Side-chain swaps in a nanobody against a DUF995 protein

The target is a DUF995 domain-containing protein from Pseudomonadota, possibly just one domain of it. Its binding site is mostly β-strand, with acidic side chains lying beside aromatic and other nonpolar ones.

Target sequence: MVVLAQERVLPAGLEAQTARIVQILQQQAERYSAIGDAPKISIDELRFACVTDPSNQQAGYEGIWRNRRGDRCGSLTFNSDGSFYAEYDLFCPHPRDERWFVEMITAWGAGEKVHSEAKLIPRM

Starting binder, a 121-residue nanobody: EVQLVESGGGVVQPGGSLRLSCAASGFLLSSYLTSWVRQAPGKGPEWVSYISSVRDYIRYADSVKGRFTISRDNSKNTLYLQMNSLRPEDTALYYCAKPGDFPFGNLSGLSSQGTLVTVSS

Co-folded model of the target and the binder:
Amino acid sequence: MVVLAQERVLPAGLEAQTARIVQILQQQAERYSAIGDAPKISIDELRFACVTDPSNQQAGYEGIWRNRRGDRCGSLTFNSDGSFYAEYDLFCPHPRDERWFVEMITAWGAGEKVHSEAKLIPRM
Amino acid sequence: EVQLVESGGGVVQPGGSLRLSCAASGFLLSSYLTSWVRQAPGKGPEWVSYISSVRDYIRYADSVKGRFTISRDNSKNTLYLQMNSLRPEDTALYYCAKPGDFPFGNLSGLSSQGTLVTVSS
């Protein structure tokens, strides 16, 4: 008998991949924040739920980070095809280029391959 | 399997309007930053707009600000682009995309056909 819960334990085999993704997000957060200002991005604060694409019934997992006010501040989604996408809020001045704010950091890929990009907006 | 299917293109006169749709399957649009990209005949791809996943940040290329509106309907897993005040320079093949669809910065990784918008008299 399978016990269904509102929050799911991360499926076996994803622990190492999740840790690597979180490490890269943390590195990017530190790269794009002033010294000491980067958020602490923790695997222990992710809360996963099973999600289903209604068009094809394939299942995946969506992990959500929330800040101290309870607002969503990041997510990590694993798709059934083995791909993933993560997004984490920064919204801070770019530490090396005064023309820009750093809105968020993103990561995506499959398996051990992780790509990352910061999304910049004009400071105005 | 992950798919994005565009529709809603057509031929309109300058000043006209069109609404493009992008139906997603195999993943939740609400879980990805998703974007509209266009390619005019004989030119490279041009980013048009995106909507992010966590806080729904919305950004537009300067060339379309005030005329185009991106939106997402999570219950239908569909992304939209409302295009108003269309100009001949908006003529292009329009694609929707998520991160990873443009490996090496080109359109060769897309599995979709796009939807053609032609703005002419």
């Amino acid at each position: 008998m399978v016990v269904l819960a509102q929050e799911r334990v991360l499926p076996a085999g994803l622990e190492a991949q999740t840790a690597r993704i979180v490490q890269i997000l943390q590195q990017q957060a530190e790269r794009y924040s002033a010294i000491g200002d980067a958020p602490k991005i923790s695997i222990d604060e992710l809360r996963f739920a099973c999600v289903t694409d209604p068009s094809n019934q394939q299942a995946g997992y969506e992990g959500i980070w929330r800040n101290r006010r309870g607002d969503r501040c990041g997510s990590l989604t694993f798709n059934s095809d083995g791909s993933f996408y993560a997004e984490y809020d920064l919204f801070c001045p770019h530490p090396r280029d005064e023309r820009w704010f750093v809105e968020m950091i993103t990561a995506w890929g499959a398996g051990e391959k992780v790509h990352s990009e910061a999304k910049l907006i004009p400071r105005m | 399997e992950v798919q994005l299917v565009e529709s809603g293109g057509g031929v309109v006169q300058p000043g006209g309007s069109l609404r493009l749709s992008c139906a997603a399957s195999g993943f939740l649009l609400s879980s990805y930053l998703t974007s509209w990209v266009r390619q005019a005949p004989g030119k490279g791809p041009e980013w048009v707009s995106y909507i992010s996943s966590v806080r729904d940040y919305i950004r537009y290329a300067d060339s379309v600000k005030g005329r185009f509106t991106i939106s997402r309907d999570n219950s239908k897993n569909t992304l939209y682009l409302q295009m108003n005040s269309l100009r001949p320079e908006d003529t292009a093949l329009y694609y929707c995309a998520k991160p990873g669809d443009f490996p090496f910065g080109n359109l060769s990784g897309l599995s979709s056909q796009g939807t053609l918008v032609t703005v002419s008299s």

Numbering runs sequentially along each chain and follows no antibody scheme. All structures and outcomes here are computed predictions, so experiments might show something different. Each mutant is built on and compared with the parent, meaning the best design so far.

1. With S52→R and N106→D, predicted binding is about unchanged from the parent. Binder S52 rests against target M104. The longer, positive arginine keeps that contact and forms salt bridges to target E87, D89 and E103, while binder Y57 loses its packing against that E103. Binder position 106 makes no lasting contact either way. The new bridges bring no net gain, and neither swap is kept.

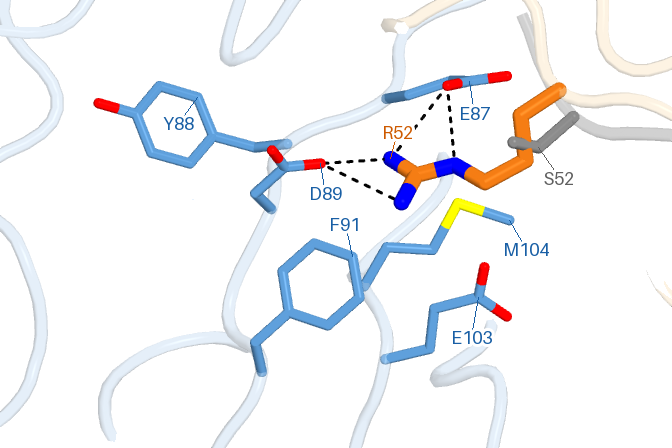
Binder S52→R near target E87, D89, E103 and M104, with the old side chain gray, the new one orange and target residues blue. Each close-up shows one of several predicted models, with close polar atoms joined by dashes; the text counts only contacts that most of the models share.

2. The binder bearing S52→R alone is predicted to underperform the parent by a wide margin. Serine lies against target M104, but the arginine mutant cannot be placed reliably, leaving no contacts to interpret. Comparison with mutant 1 suggests that N106→D offsets the arginine's cost, though the contacts don't show how. The parent stays.

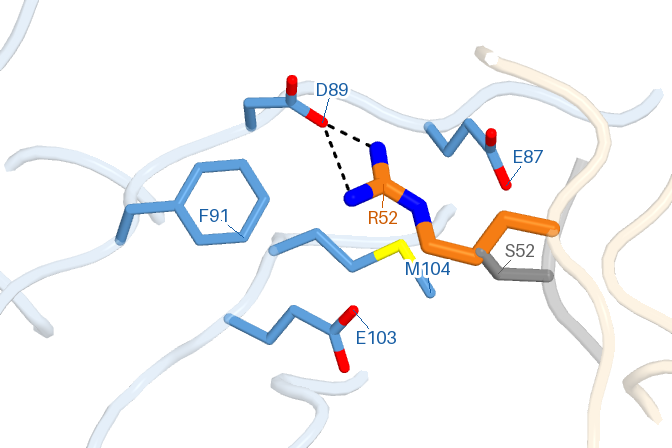
Binder S52→R with target E87, D89, F91, E103 and M104.

3. For the binder carrying S30→R, modelled association is favored over the parent. The serine has no steady partner, whereas arginine reaches target E62 and forms a salt bridge. That pairing plausibly outweighs the repulsion from nearby target R72. The backbone of binder G26 also gains a hydrogen bond to target N79, and binder L28 settles against target D53. This mutant becomes the parent.

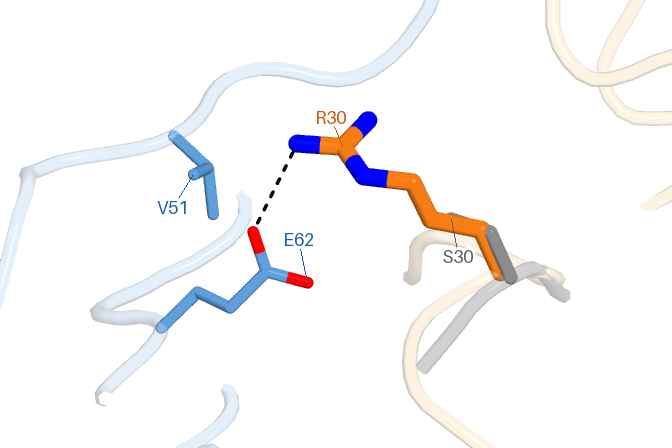
Binder S30→R with target V51 and E62.

4. Pair G26→H with S52→R, and the predicted result is a much looser binder than the parent. Binder position 26 trades backbone hydrogen bonds to target D53 and N79 for a hydrogen bond and packing with target N56. Binder R52 again bridges target E87, D89 and E103, but the hydrogen bonds to that E87 from binder S52 and the S53 backbone disappear. This mutant alone cannot apportion the loss, and both swaps are dropped.

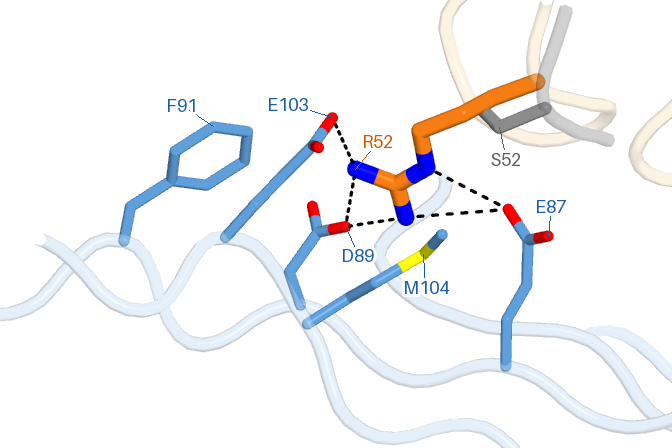
The S52→R swap of this pair, beside target E87, D89, E103 and M104.

5. G26→H by itself is expected to make the binder far looser than the parent. Histidine only grazes target D53, S55 and N56, and both of glycine's backbone hydrogen bonds are gone. Glycine allows backbone shapes that other residues find costly, which may matter in this arrangement of the loop. A new hydrogen bond from binder Y32 to target N79 apparently cannot compensate, and the parent stays.

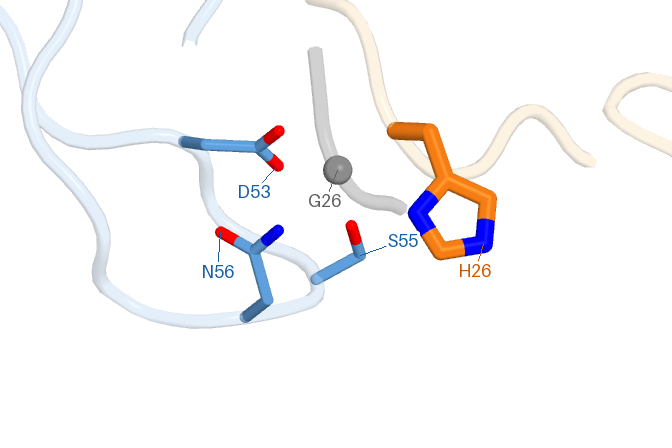
Binder G26→H with target D53, S55 and N56.

6. As a result of S52→R, now on the R30 parent, computed affinity drops sharply. The salt bridges to target E87, D89 and E103 form again, and binder Y50 gains a hydrogen bond to that E103. However, binder S52 and S53 no longer hydrogen-bond to target E87, and binder G26 loses its bond to target N79. Fitting a bulky, charged group here and stripping water from it may cost more than the bridges return. The swap is discarded.

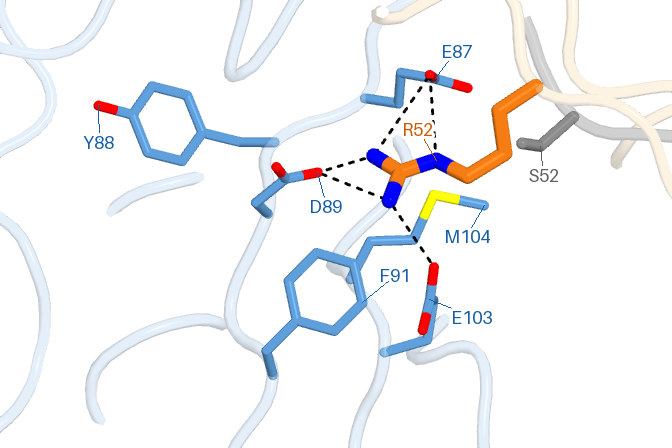
Binder S52→R among target E87, Y88, D89, F91, E103 and M104.

7. With G100→I, predicted binding deteriorates badly relative to the parent. Glycine just brushes target W108, while isoleucine packs against target S83, W108 and G109. Binder F104 picks up target H115, and binder L28 lets go of target D53. The added packing doesn't explain the loss, though the loop may need glycine's flexibility or small size. Glycine stays.

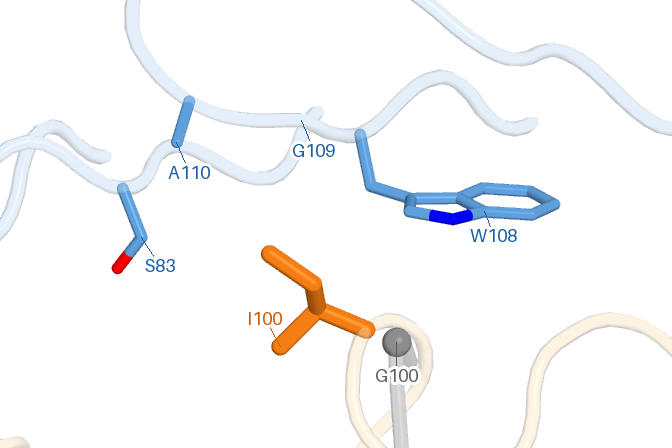
Binder G100→I with target S83, W108, G109 and A110.

8. The binder bearing G26→H and L28→I is predicted to outperform the parent by a long way. The pose shifts, and binder H26 has no steady contact in place of glycine's backbone bonds. Binder position 28 moves from target V51 and D53 onto N79. Binder S31 leaves target E62 to hydrogen-bond with target N79 and, through its own backbone, target T77, while binder L33 gains target M104. Since G26→H alone does poorly on the same parent, the β-branched isoleucine seems to help reseat the histidine-bearing loop. L28→I is not tested alone, so it may need its partner. Both swaps enter the new parent.

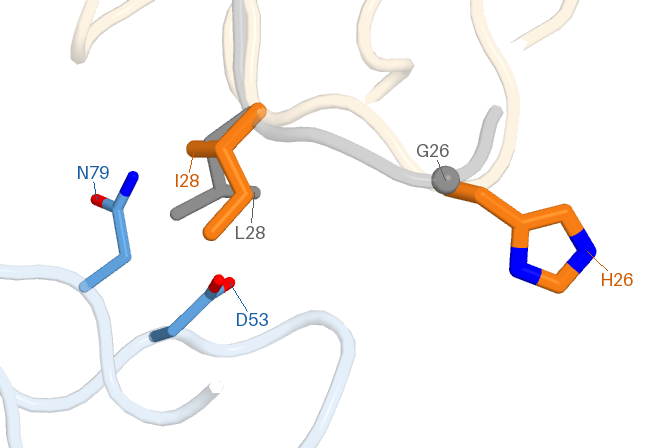
Binder G26→H and L28→I near target D53 and N79, with the old binder laid onto the new pose.

9. Combine R30→S with S31→K, and the prediction is a far looser binder than the parent. The swaps remove the arginine that bridges target E62 and the serine that bonds to target T77 and N79. Losing both anchors is a plausible cause, but the mutant has no trustworthy pose to check this against. Neither swap is kept.

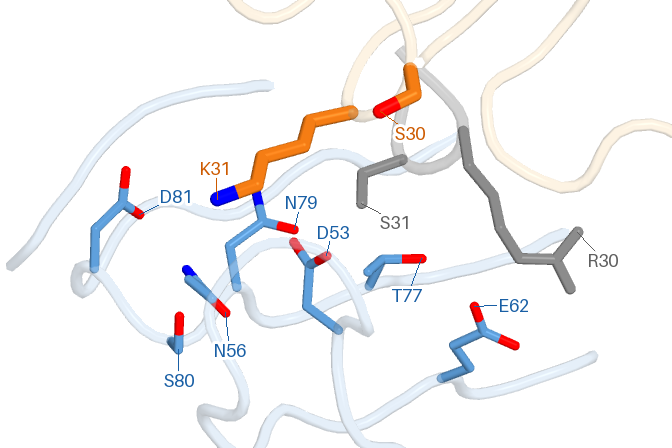
Binder R30→S and S31→K with target residues including D53, E62, T77 and N79.

10. P99→F is expected to make the binder much looser than the parent. Proline sits against target Y85 and W108, and phenylalanine keeps both while reaching target T106, E117 and K119. The pose shifts, though: binder I28 leaves target N79, and binder S31 loses its bonds to target T77 and N79. The larger ring seems to gain local packing at another loop's expense, so proline stays.

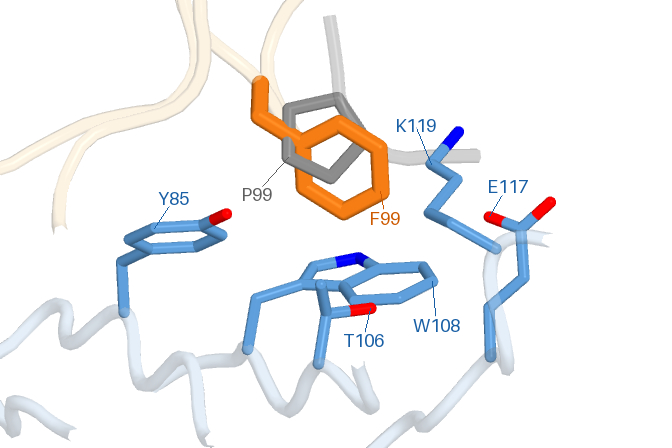
Binder P99→F with target Y85, T106, W108, E117 and K119.

11. As a result of S31→N and S52→R, modelled affinity falls steeply. Asparagine keeps a hydrogen bond to target N79, but only packs against target T77, where serine makes a backbone bond. Binder R52 replaces serine's hydrogen bond to target E87 with its familiar salt bridges. The pose shifts, taking binder I28 off target N79 and binder L33 off target Y85. Earlier mutants cast suspicion on the arginine, but the asparagine may contribute too. Both are dropped.

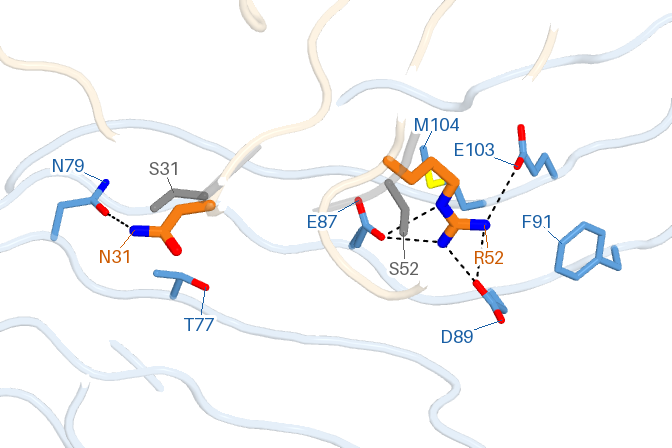
Binder S31→N and S52→R with target T77, N79, E87, D89 and E103.

12. With V54→Q, predicted binding is far weaker than the parent's. Valine nestles against target E62 and T77, whereas the longer, polar glutamine lies against target S75. Binder S53 and Y57 gain hydrogen bonds, but the backbone bonds from binder S31 to target T77 and from binder R55 to target R72 are lost. A compact nonpolar side chain probably seats these loops better, and valine stays.

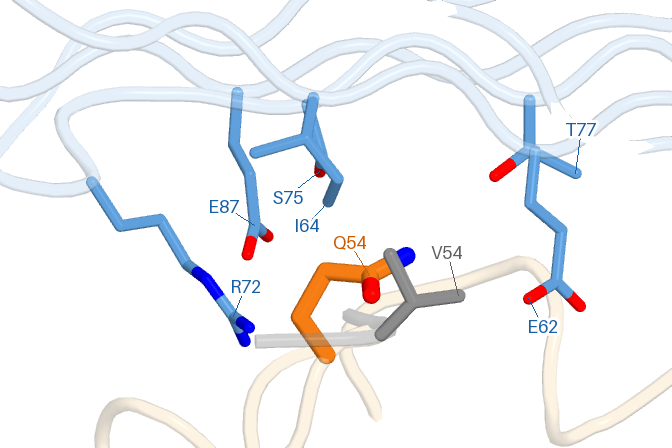
Binder V54→Q with target residues including E62, S75 and T77.

13. The binder bearing Y57→D and P99→K falls far short of the parent in predicted binding. In the parent, binder Y57 lies against target F91, and binder P99 against target Y85 and W108. No dependable pose emerges for the mutant. Charged side chains are probably poor partners for these aromatic surfaces, but the two effects cannot be separated. The parent stays.

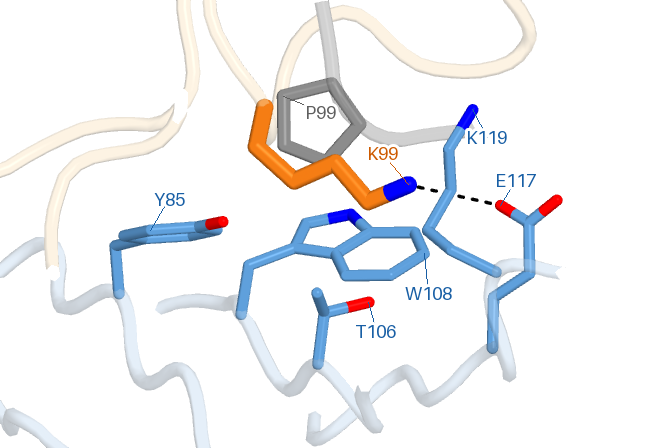
The P99→K swap of this pair, beside target Y85, W108, E117 and K119.

14. For the binder carrying R55→G, modelled association is strongly disfavored relative to the parent. This arginine stretches along target R72, C73, G74 and S75, hydrogen-bonds with that R72, and forms salt bridges to target E87 and D89. Glycine has no side chain to supply the packing or the charge, which probably explains why the mutant finds no convincing placement. Arginine stays.

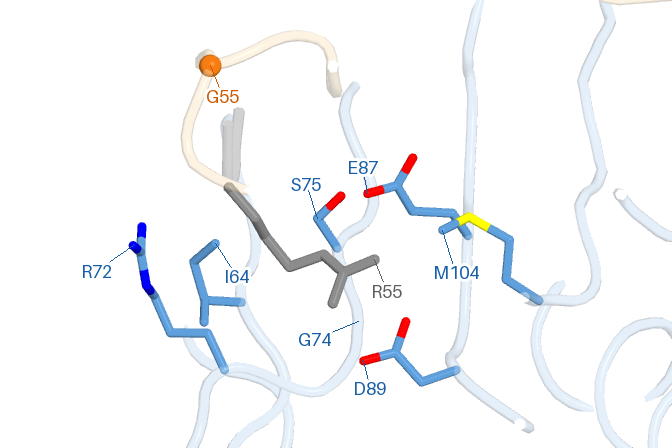
Binder R55→G near target R72, G74, S75, E87 and D89, with the mutant laid onto the parent's pose.

15. Make S31→K alone, and the predicted result is a looser binder than the parent. Lysine gains a salt bridge to target D53 and still hydrogen-bonds to target N79, but serine's backbone bond to target T77 is gone. Binder I28 also comes off target N79, and binder L33 off target Y85. The long side chain appears to unsettle its neighbors more than the bridge is worth, and it is not kept.

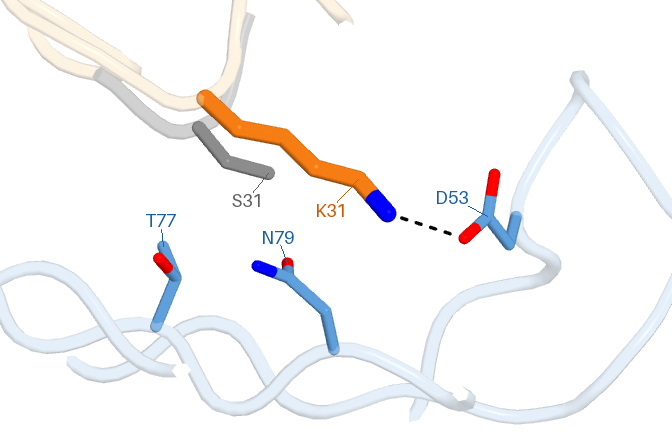
Binder S31→K with target D53, T77 and N79.

The best design overall is mutant 8, which carries G26→H, L28→I and S30→R. It is predicted to bind far better than the starting nanobody, and its interface is modelled with confidence.

Final sequence: EVQLVESGGGVVQPGGSLRLSCAASHFILRSYLTSWVRQAPGKGPEWVSYISSVRDYIRYADSVKGRFTISRDNSKNTLYLQMNSLRPEDTALYYCAKPGDFPFGNLSGLSSQGTLVTVSS

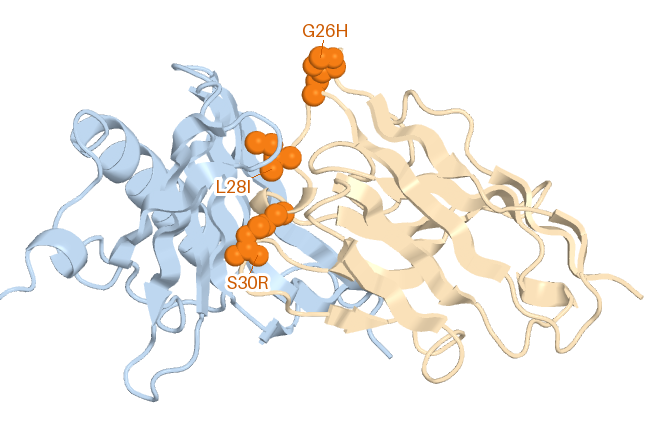
The whole final complex, with the target pale blue, the binder pale orange and the side chains changed by G26→H, L28→I and S30→R as orange spheres.

For this target, the predictions favor binder arginines at 30, pairing with target E62, and at 55, lying along target R72 to S75 and pairing with target E87 and D89. They favor small polar side chains at binder 31 and 52, where serines bond to target T77 and N79 and to target E87, respectively. Compact nonpolar residues suit binder 28, 54 and 99: isoleucine against target N79 (tested only with binder H26), valine against target E62 and T77, and proline against target Y85 and W108. Glycine is preferred to isoleucine at binder 100. Binder Y32, L33, Y50, Y57 and R59 also line the modelled interface, though none is tested individually.

The predictions argue against arginine at binder 52, histidine at 26 without I28, lysine at 31, glutamine at 54, stripping the side chain from 55, and extra bulk at 99 or 100. Several of those swaps add salt bridges or packing and still lower predicted affinity, so weigh each new contact against the backbone hydrogen bonds and neighboring packing it displaces.